Nanobody mutations against a PIN domain-containing protein

The target is a PIN domain-containing protein from Campylobacterota: MMIKKLFFDANIILDMIDSDRGNVQKARELVYKALMKDIVLYTSCDILSNVYYVGRKKLEKSILVEEMLRILEIFDIVAIDKSLAYNALLENKIHLPLDFEDLLQSQCAMVSECDLIVTNDKKFAKAKVKHLSLDEALRTI

The starting nanobody, numbered sequentially along its chain, is: EVQLVESGGGLVQAGESLRLSCAASGSISNAIQLGWYRQPPGKQREGVAAIVDGTTLMYAESVKGRFAISKANAKNTVYLQMNSLRPEDTAVYYCKVLLRSRNYWGQGTQVTVSS

Predicted starting complex, target first:
Amino acid sequence: MMIKKLFFDANIILDMIDSDRGNVQKARELVYKALMKDIVLYTSCDILSNVYYVGRKKLEKSILVEEMLRILEIFDIVAIDKSLAYNALLENKIHLPLDFEDLLQSQCAMVSECDLIVTNDKKFAKAKVKHLSLDEALRTI
Amino acid sequence: EVQLVESGGGLVQAGESLRLSCAASGSISNAIQLGWYRQPPGKQREGVAAIVDGTTLMYAESVKGRFAISKANAKNTVYLQMNSLRPEDTAVYYCKVLLRSRNYWGQGTQVTVSS
């Protein structure tokens, strides 16, 4: 399988900037390998405010802003319009126990035509795009 | 905008060395990635070597121990030292810079390794 596009969920993005989460090295290694292989990296626009608020608990503001600017230099950001949000809600209506934010990120991965979603969430919402853990993604690319 | 010009390619025999240079039209000191890629005849372009976040060196498995990437920020230039060249290293070599959310690519320089 030729992998050209990867989608990172919010928790993998947080792993890149928060050393207390224990996955900083692996998350950064995945990004570096992807860049080396010219794989396009995506995440969704809705996670930026979450990354900021969580990051501010750990990092001084100037450092966090620089880390978030680096994320924007590396990742393409999928915008969330009305159609994309509506489709995520329709899917949640069918599968009520699933997490809406996971479904929203799945819709973003589908619209951007990502080959895989990278997430450590074993219960990640059912998506048409295949998902892999951080460790699995590292072994695959 | 940054323009990249590769030089140093040519025809060499297996076992010989070449040094590629990539001159940038502007500062590369803040680049997220400085890299070398190659496209072998009839194949897809593949990554060869990169400097990521200014200090982390990465290499394709096929070139580890033979190739070395380096930079001179004062000269806005990226280098690829290629030692112990093999016929399978034959390709067009491209320089890449990821800077300010944009990927910049050179036009490429041909490296041909004869047996």

All structures and binding effects described here are computed predictions rather than measurements.

Trial 1. The starting nanobody is the first template. Its Gln33, in CDR1, only grazes the target's Leu35 and Met36. Does Gln33 to Glu affect binding? Prediction: it seems to; binding weakens. Glu33 rests against Leu35, while the binder's Met58 loses contact with the target's Lys33. A charge is probably unwelcome beside these nonpolar side chains.

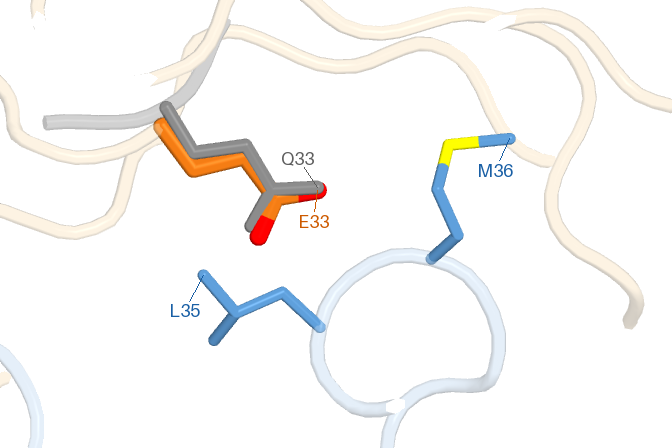
Gln33 to Glu near the target's Leu35 and Met36, with the old side chain gray, the new one orange and target residues blue. These views use one predicted model apiece and draw its polar contacts as dashes; the description keeps to bonds found in a majority of the models.

Trial 2. The binder's Ile32 (CDR1) lies against the target's Arg70, Glu73 and Ile74, and its Val52 (CDR2) against the target's Tyr32. Do Ile32 to Gly and Val52 to Trp give better affinity than the template has? Prediction: no, far poorer affinity. No reliable bound arrangement emerges. Glycine may leave a hollow and tryptophan may crowd the site, but their effects cannot be separated.

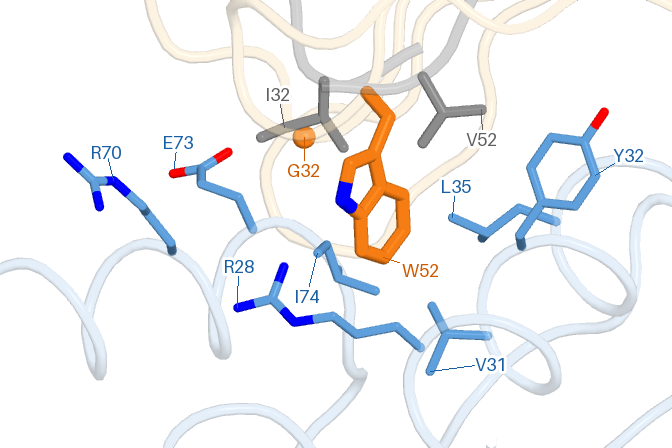
Ile32 to Gly and Val52 to Trp, with the target's Tyr32, Leu35, Arg70, Glu73 and Ile74.

Trial 3. Near Ile32 and its three target contacts, the binder's Arg100 (CDR3) hydrogen bonds through its backbone to the target's Glu73. Should Ile32 to Thr and Arg100 to Gly go into affinity maturation? Prediction: no; together they seem to undermine binding. Thr32 hydrogen bonds to Glu73 and keeps Ile74 but loses Arg70. Gly100 hardly reaches Glu73, and Met58 leaves the target's Lys33. The new polar bond apparently cannot repay these losses.

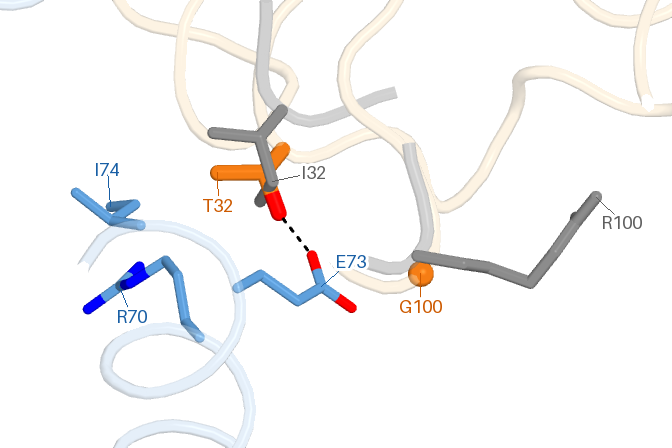
Ile32 to Thr and Arg100 to Gly, with the target's Arg70, Glu73 and Ile74.

Trial 4. The binder's Leu99, in CDR3, just brushes the target's Glu73. Will Leu99 to Gly let the binder engage more strongly? Prediction: no, much less strongly. The complex cannot be modelled with confidence. So small a contact does not explain this; leucine may support the loop's shape, which flexible glycine would loosen.

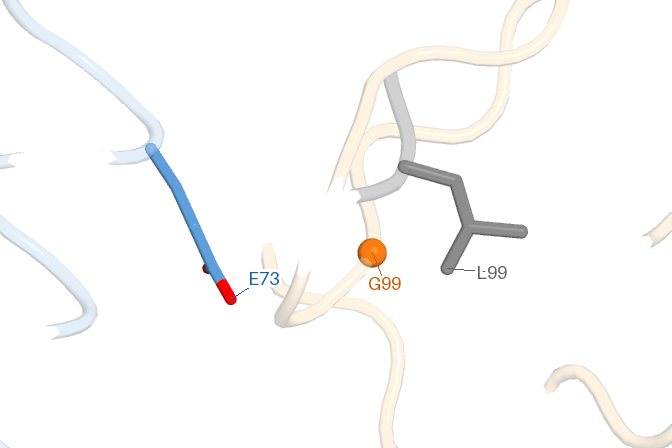
Leu99 to Gly beside the target's Glu73.

Trial 5. The binder's Leu98, also in CDR3, lightly touches the target's Leu35 and Glu73, and Leu99 grazes Glu73. What do Leu98 to Gly and Leu99 to Thr do to affinity? Prediction: they lower it sharply. Again there is no dependable placement on the target. Removing two large nonpolar side chains may destabilize the loop, though neither mutation can be singled out.

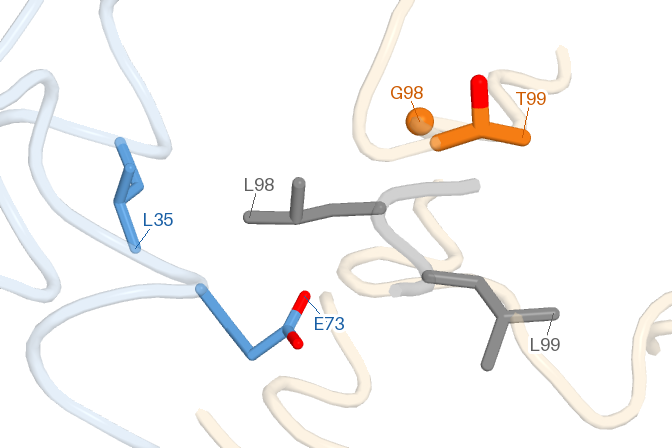
Leu98 to Gly and Leu99 to Thr, with the target's Leu35 and Glu73.

Trial 6. The binder's Lys96, at the base of CDR3, forms a salt bridge with Asp38 in a target loop. Does Lys96 to Tyr affect binding? Prediction: it seems to; binding weakens greatly. The model finds no convincing complex. Tyrosine removes the positive charge and adds a bulky ring, and either could disrupt the pairing with Asp38.

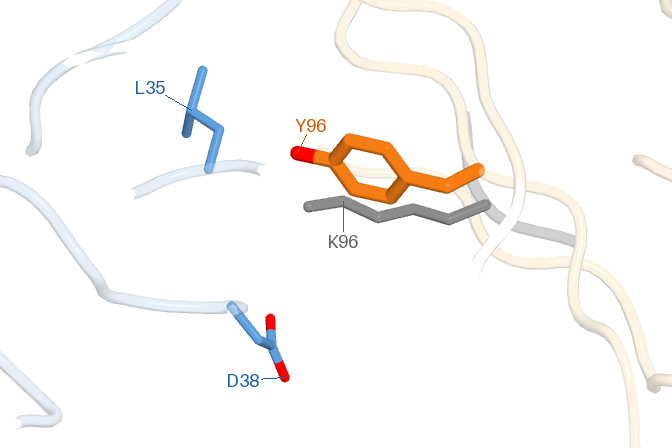
Lys96 to Tyr, with the target's Leu35 and Asp38.

Trial 7. The binder's Asp53 (CDR2) hydrogen bonds to the target's Tyr32 and forms a salt bridge with its Arg70. Ser101 (CDR3) hydrogen bonds to the backbone of the target's Leu72. Do Asp53 to Glu and Ser101 to Ala give better affinity than the template has? Prediction: yes, better affinity, and this becomes the template. Glu53 keeps both polar interactions and now also nestles against Tyr32 and Arg70, plausibly through its extra methylene. Ala101 trades the Leu72 bond for one from its own backbone to Glu73, and the binder's framework Tyr37 gains a hydrogen bond to the target's Met36 backbone. Either mutation could contribute.

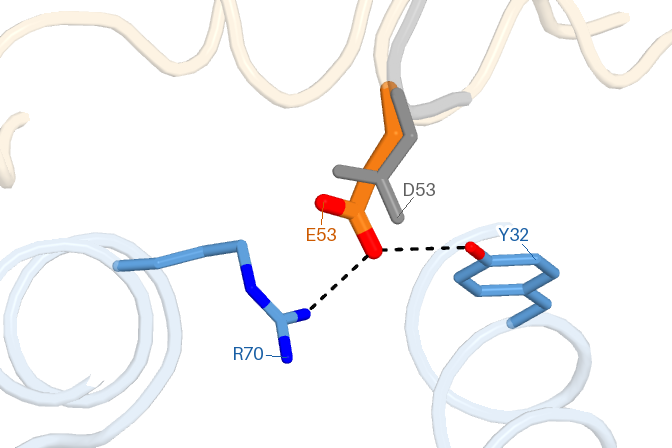
Asp53 to Glu between the target's Tyr32 and Arg70.

Trial 8. The binder's Glu53 now links the target's Tyr32 and Arg70. Should Glu53 to Trp go into affinity maturation? Prediction: no; it seems to undermine binding. The ring lies against Arg70 and Ile74, but the salt bridge and Tyr32 hydrogen bond vanish. The binder's Gly47 gains a backbone bond to the target's Met36, while its Gln33, Tyr37 and Met58 lose contacts. Bulk appears a poor substitute for the acid.

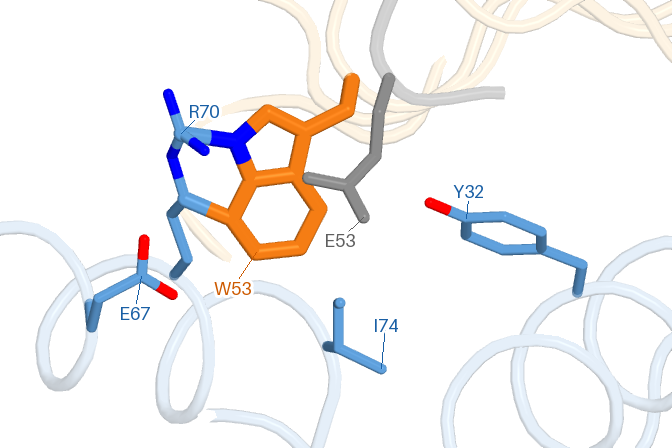
Glu53 to Trp, with the target's Tyr32, Arg70 and Ile74.

Trial 9. In the template, Glu53 holds the target's Tyr32 and Arg70, and the Arg100 backbone bonds to the target's Glu73. Will Glu53 to Asp and Arg100 to Gly let the binder engage more strongly? Prediction: no, less strongly. Gly100 preserves the backbone bond. Asp53 keeps its polar interactions and Tyr32 contact but no longer fits snugly against Arg70, so the shorter acid is a plausible cause.

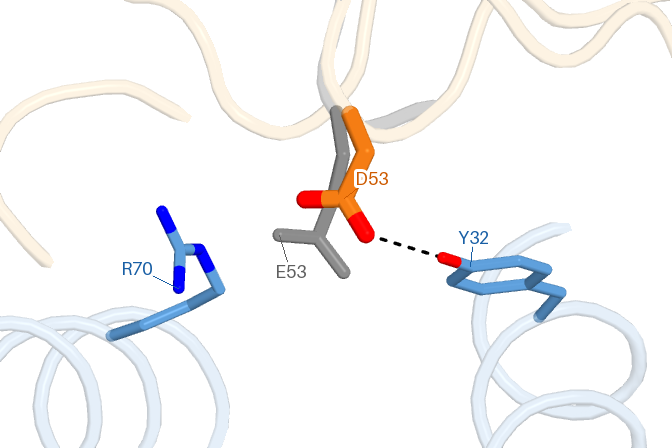
Glu53 to Asp, with the target's Tyr32 and Arg70.

Trial 10. The binder's Val52 sits against the target's Tyr32. What does Val52 to Arg do to affinity? Prediction: it lowers it greatly. Arg52 still touches Tyr32, but the binder's Tyr37 loses its bond to the target's Met36, and Met58 loses the target's Lys33. A long, charged side chain probably suits this largely nonpolar patch badly.

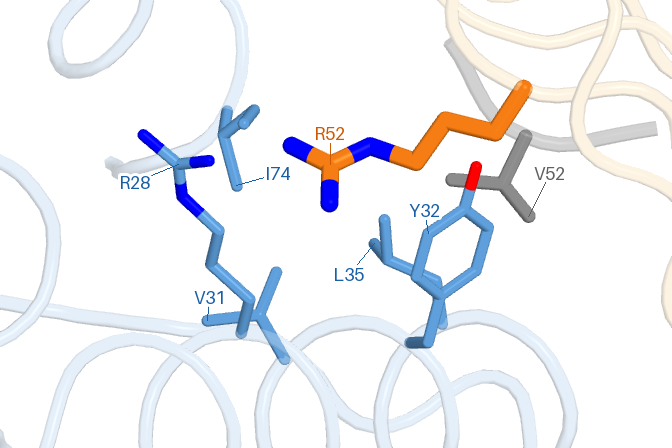
Val52 to Arg, with the target's Arg28, Val31, Tyr32 and Leu35.

Trial 11. In the current template, the binder's Ile32 contacts the target's Glu73 and Ile74. Does Ile32 to Leu affect binding? Prediction: it seems to; binding weakens. Leu32 touches the same residues, but the binder's Arg100 and Ala101 both lose their backbone bonds to Glu73, with Ala101 merely resting against it. The different branching may shift Glu73 relative to CDR3.

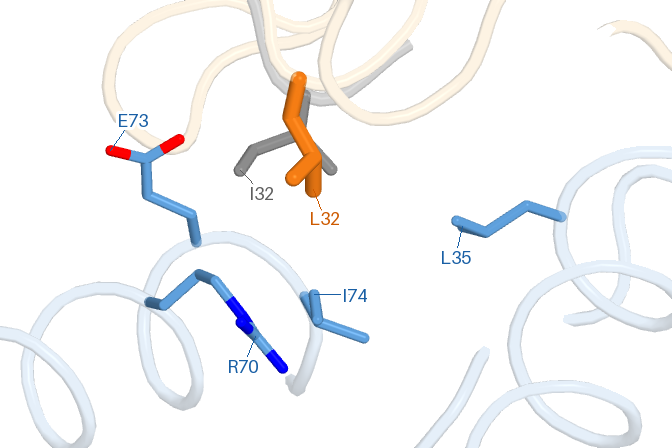
Ile32 to Leu, with the target's Arg70, Glu73 and Ile74.

Trial 12. The binder's Leu98 still only skims the target's Leu35 and Glu73, and Leu99 skims Glu73. Do Leu98 to Ile and Leu99 to Ala give better affinity than the template has? Prediction: no, poorer affinity. The replacements make the same faint contacts, and the binder's Ile32 even regains the target's Arg70. Contacts do not explain the decline, which again hints at a role in loop shape.

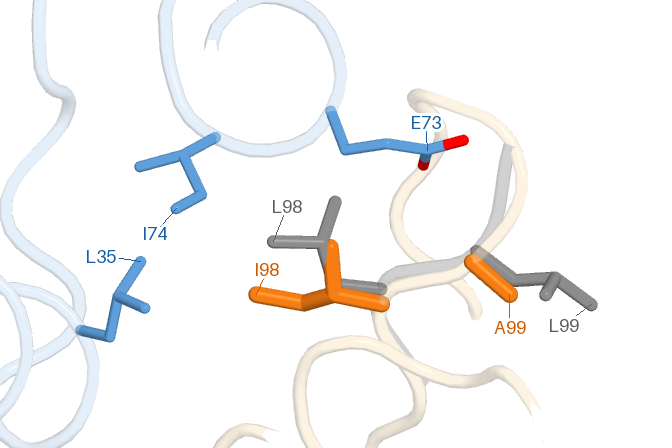
Leu98 to Ile and Leu99 to Ala, with the target's Leu35, Glu73 and Ile74.

Trial 13. The binder's Arg100 bonds to the target's Glu73 through its backbone. Should Arg100 to Gly, alone, go into affinity maturation? Prediction: optional; binding seems unaffected, and the template keeps arginine. Gly100 makes the same bond, so the side chain appears dispensable. This points to Asp53 as the liability in trial 9 and, less directly, to Thr32 in trial 3.

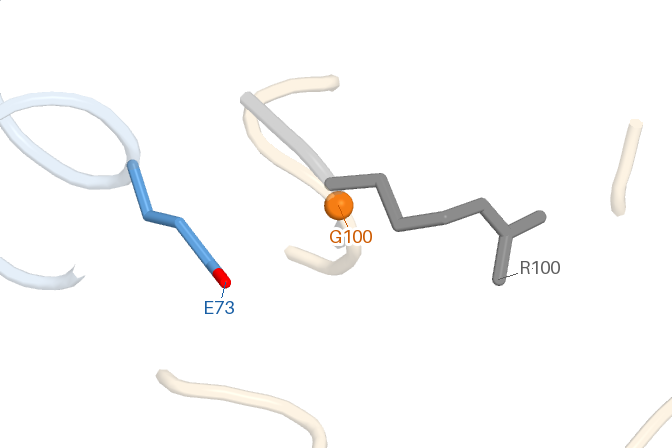
Arg100 to Gly beside the target's Glu73.

Trial 14. The binder's Met58, in CDR2, lies across the target's Tyr32, Lys33 and Met36. Will Met58 to Phe let the binder engage more strongly? Prediction: no, much less strongly. Phe58 retains only Met36, and the binder's Gln33, Tyr37 and Glu53 each lose a contact. The rigid ring likely cannot follow the helix surface as methionine does.

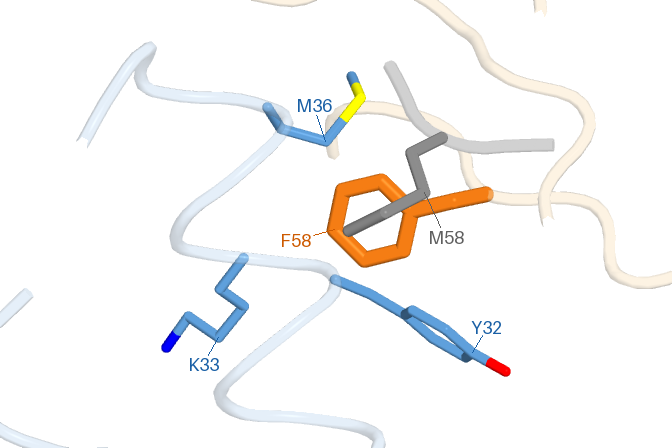
Met58 to Phe, with the target's Tyr32, Lys33 and Met36.

Trial 15. The binder's Val52 touches the target's Tyr32, while Met58 spans Tyr32, Lys33 and Met36. What do Val52 to Leu and Met58 to Leu do to affinity? Prediction: they raise it, and both enter the template. Leu52 reaches the target's Leu35 as well as Tyr32. Leu58 keeps Tyr32 and Met36, though Ala101 loses its bond to the target's Glu73. Fuller nonpolar coverage of the helix may explain the gain, which belongs to the pair.

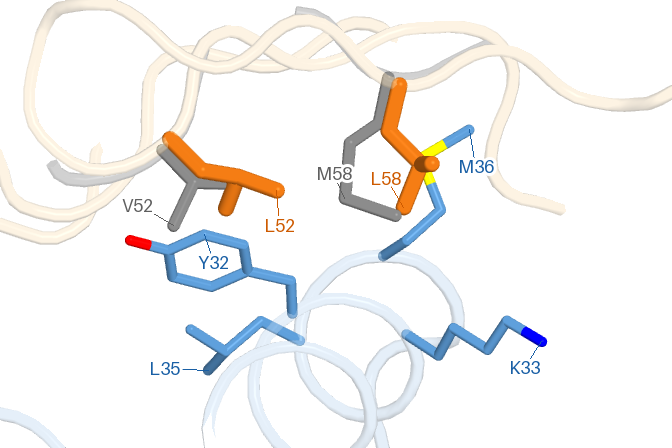
Val52 to Leu and Met58 to Leu, with the target's Tyr32, Lys33, Leu35 and Met36.

Trial 16. The binder's Arg100 still makes its backbone bond to the target's Glu73. Does Arg100 to Pro affect binding? Prediction: it seems to; binding weakens drastically. No trustworthy complex is found. Unlike glycine, proline has no backbone NH to donate and restricts the loop's conformation, so it probably breaks this attachment.

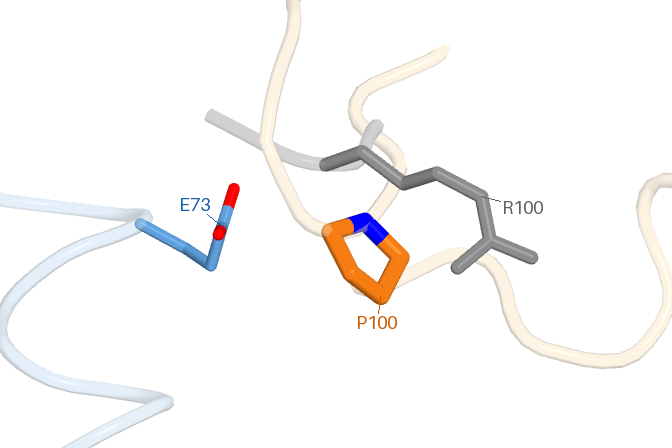
Arg100 to Pro beside the target's Glu73.

Trial 17. The binder's Leu52 contacts the target's Tyr32 and Leu35. Does Leu52 to Phe give better affinity than the template has? Prediction: yes, better affinity, making this the new template. Phe52 keeps both contacts and adds the target's Met36. The binder's Leu98 now settles against Leu35, while its Gln33 withdraws. The ring appears to fill this nonpolar patch more completely.

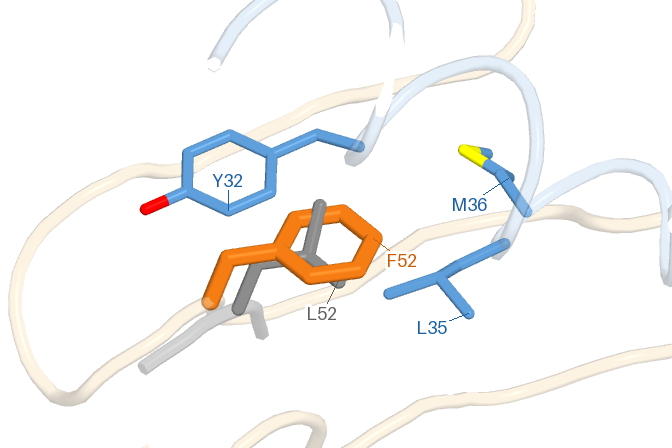
Leu52 to Phe, with the target's Tyr32, Leu35 and Met36.

Trial 18. The binder's Phe52 covers the target's Tyr32, Leu35 and Met36, and Glu53 links Tyr32 and Arg70. Should Phe52 to Val and Glu53 to Asp go into affinity maturation? Prediction: no; they seem to undermine binding severely. Val52 reaches only Tyr32, and Asp53 keeps just its polar interactions. The binder's Tyr37, Leu58 and Leu98 lose contacts, although its Trp105 gains one with the target's Asp38. Shortening both side chains probably leaves the interface underfilled.

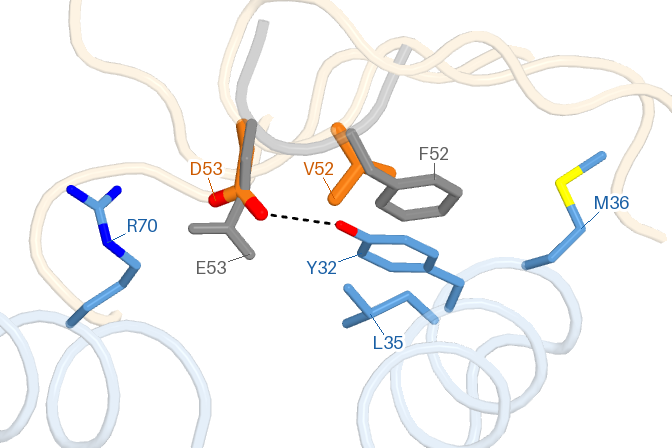
Phe52 to Val and Glu53 to Asp, with the target's Tyr32, Leu35, Met36 and Arg70.

The best design comes from trial 17 and carries Val52 to Phe, Asp53 to Glu, Met58 to Leu and Ser101 to Ala. It has a confidently modelled interface and is predicted to bind far better than the starting nanobody.

Its sequence is: EVQLVESGGGLVQAGESLRLSCAASGSISNAIQLGWYRQPPGKQREGVAAIFEGTTLLYAESVKGRFAISKANAKNTVYLQMNSLRPEDTAVYYCKVLLRARNYWGQGTQVTVSS

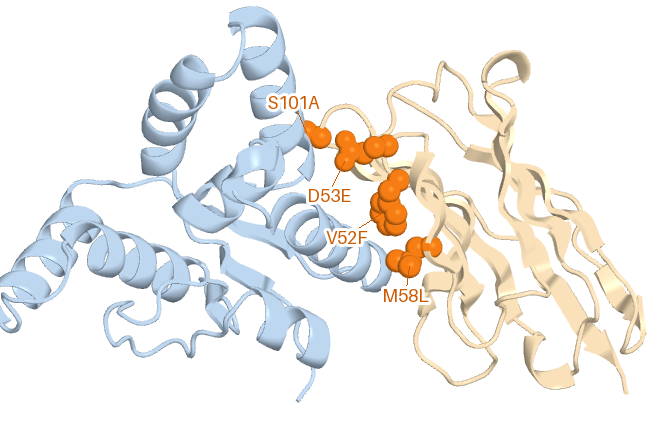
The final complex, with the target pale blue, the binder pale orange and side chains that differ from the start as orange spheres.

The predictions favor nonpolar coverage of the target helix bearing Tyr32, Leu35 and Met36, with phenylalanine at binder position 52 and an aliphatic side chain such as leucine at 58. Around this patch they favor matched charges: binder Glu53 for the target's Arg70 and Tyr32, and binder Lys96 for Asp38. The framework residues Arg45, which also pairs with Asp38, and Tyr37, which bonds to the Leu35 and Met36 backbone, help carry the modelled interface but are untested. Near the target's Glu73 and Ile74, the predictions favor isoleucine at binder position 32, leucines at 98 and 99, and a backbone at 100 that can donate a hydrogen bond. They disfavor glutamate at binder position 33, arginine at 52, tryptophan or the shorter acid at 53, phenylalanine at 58, tyrosine at 96, glycine at 99 and proline at 100.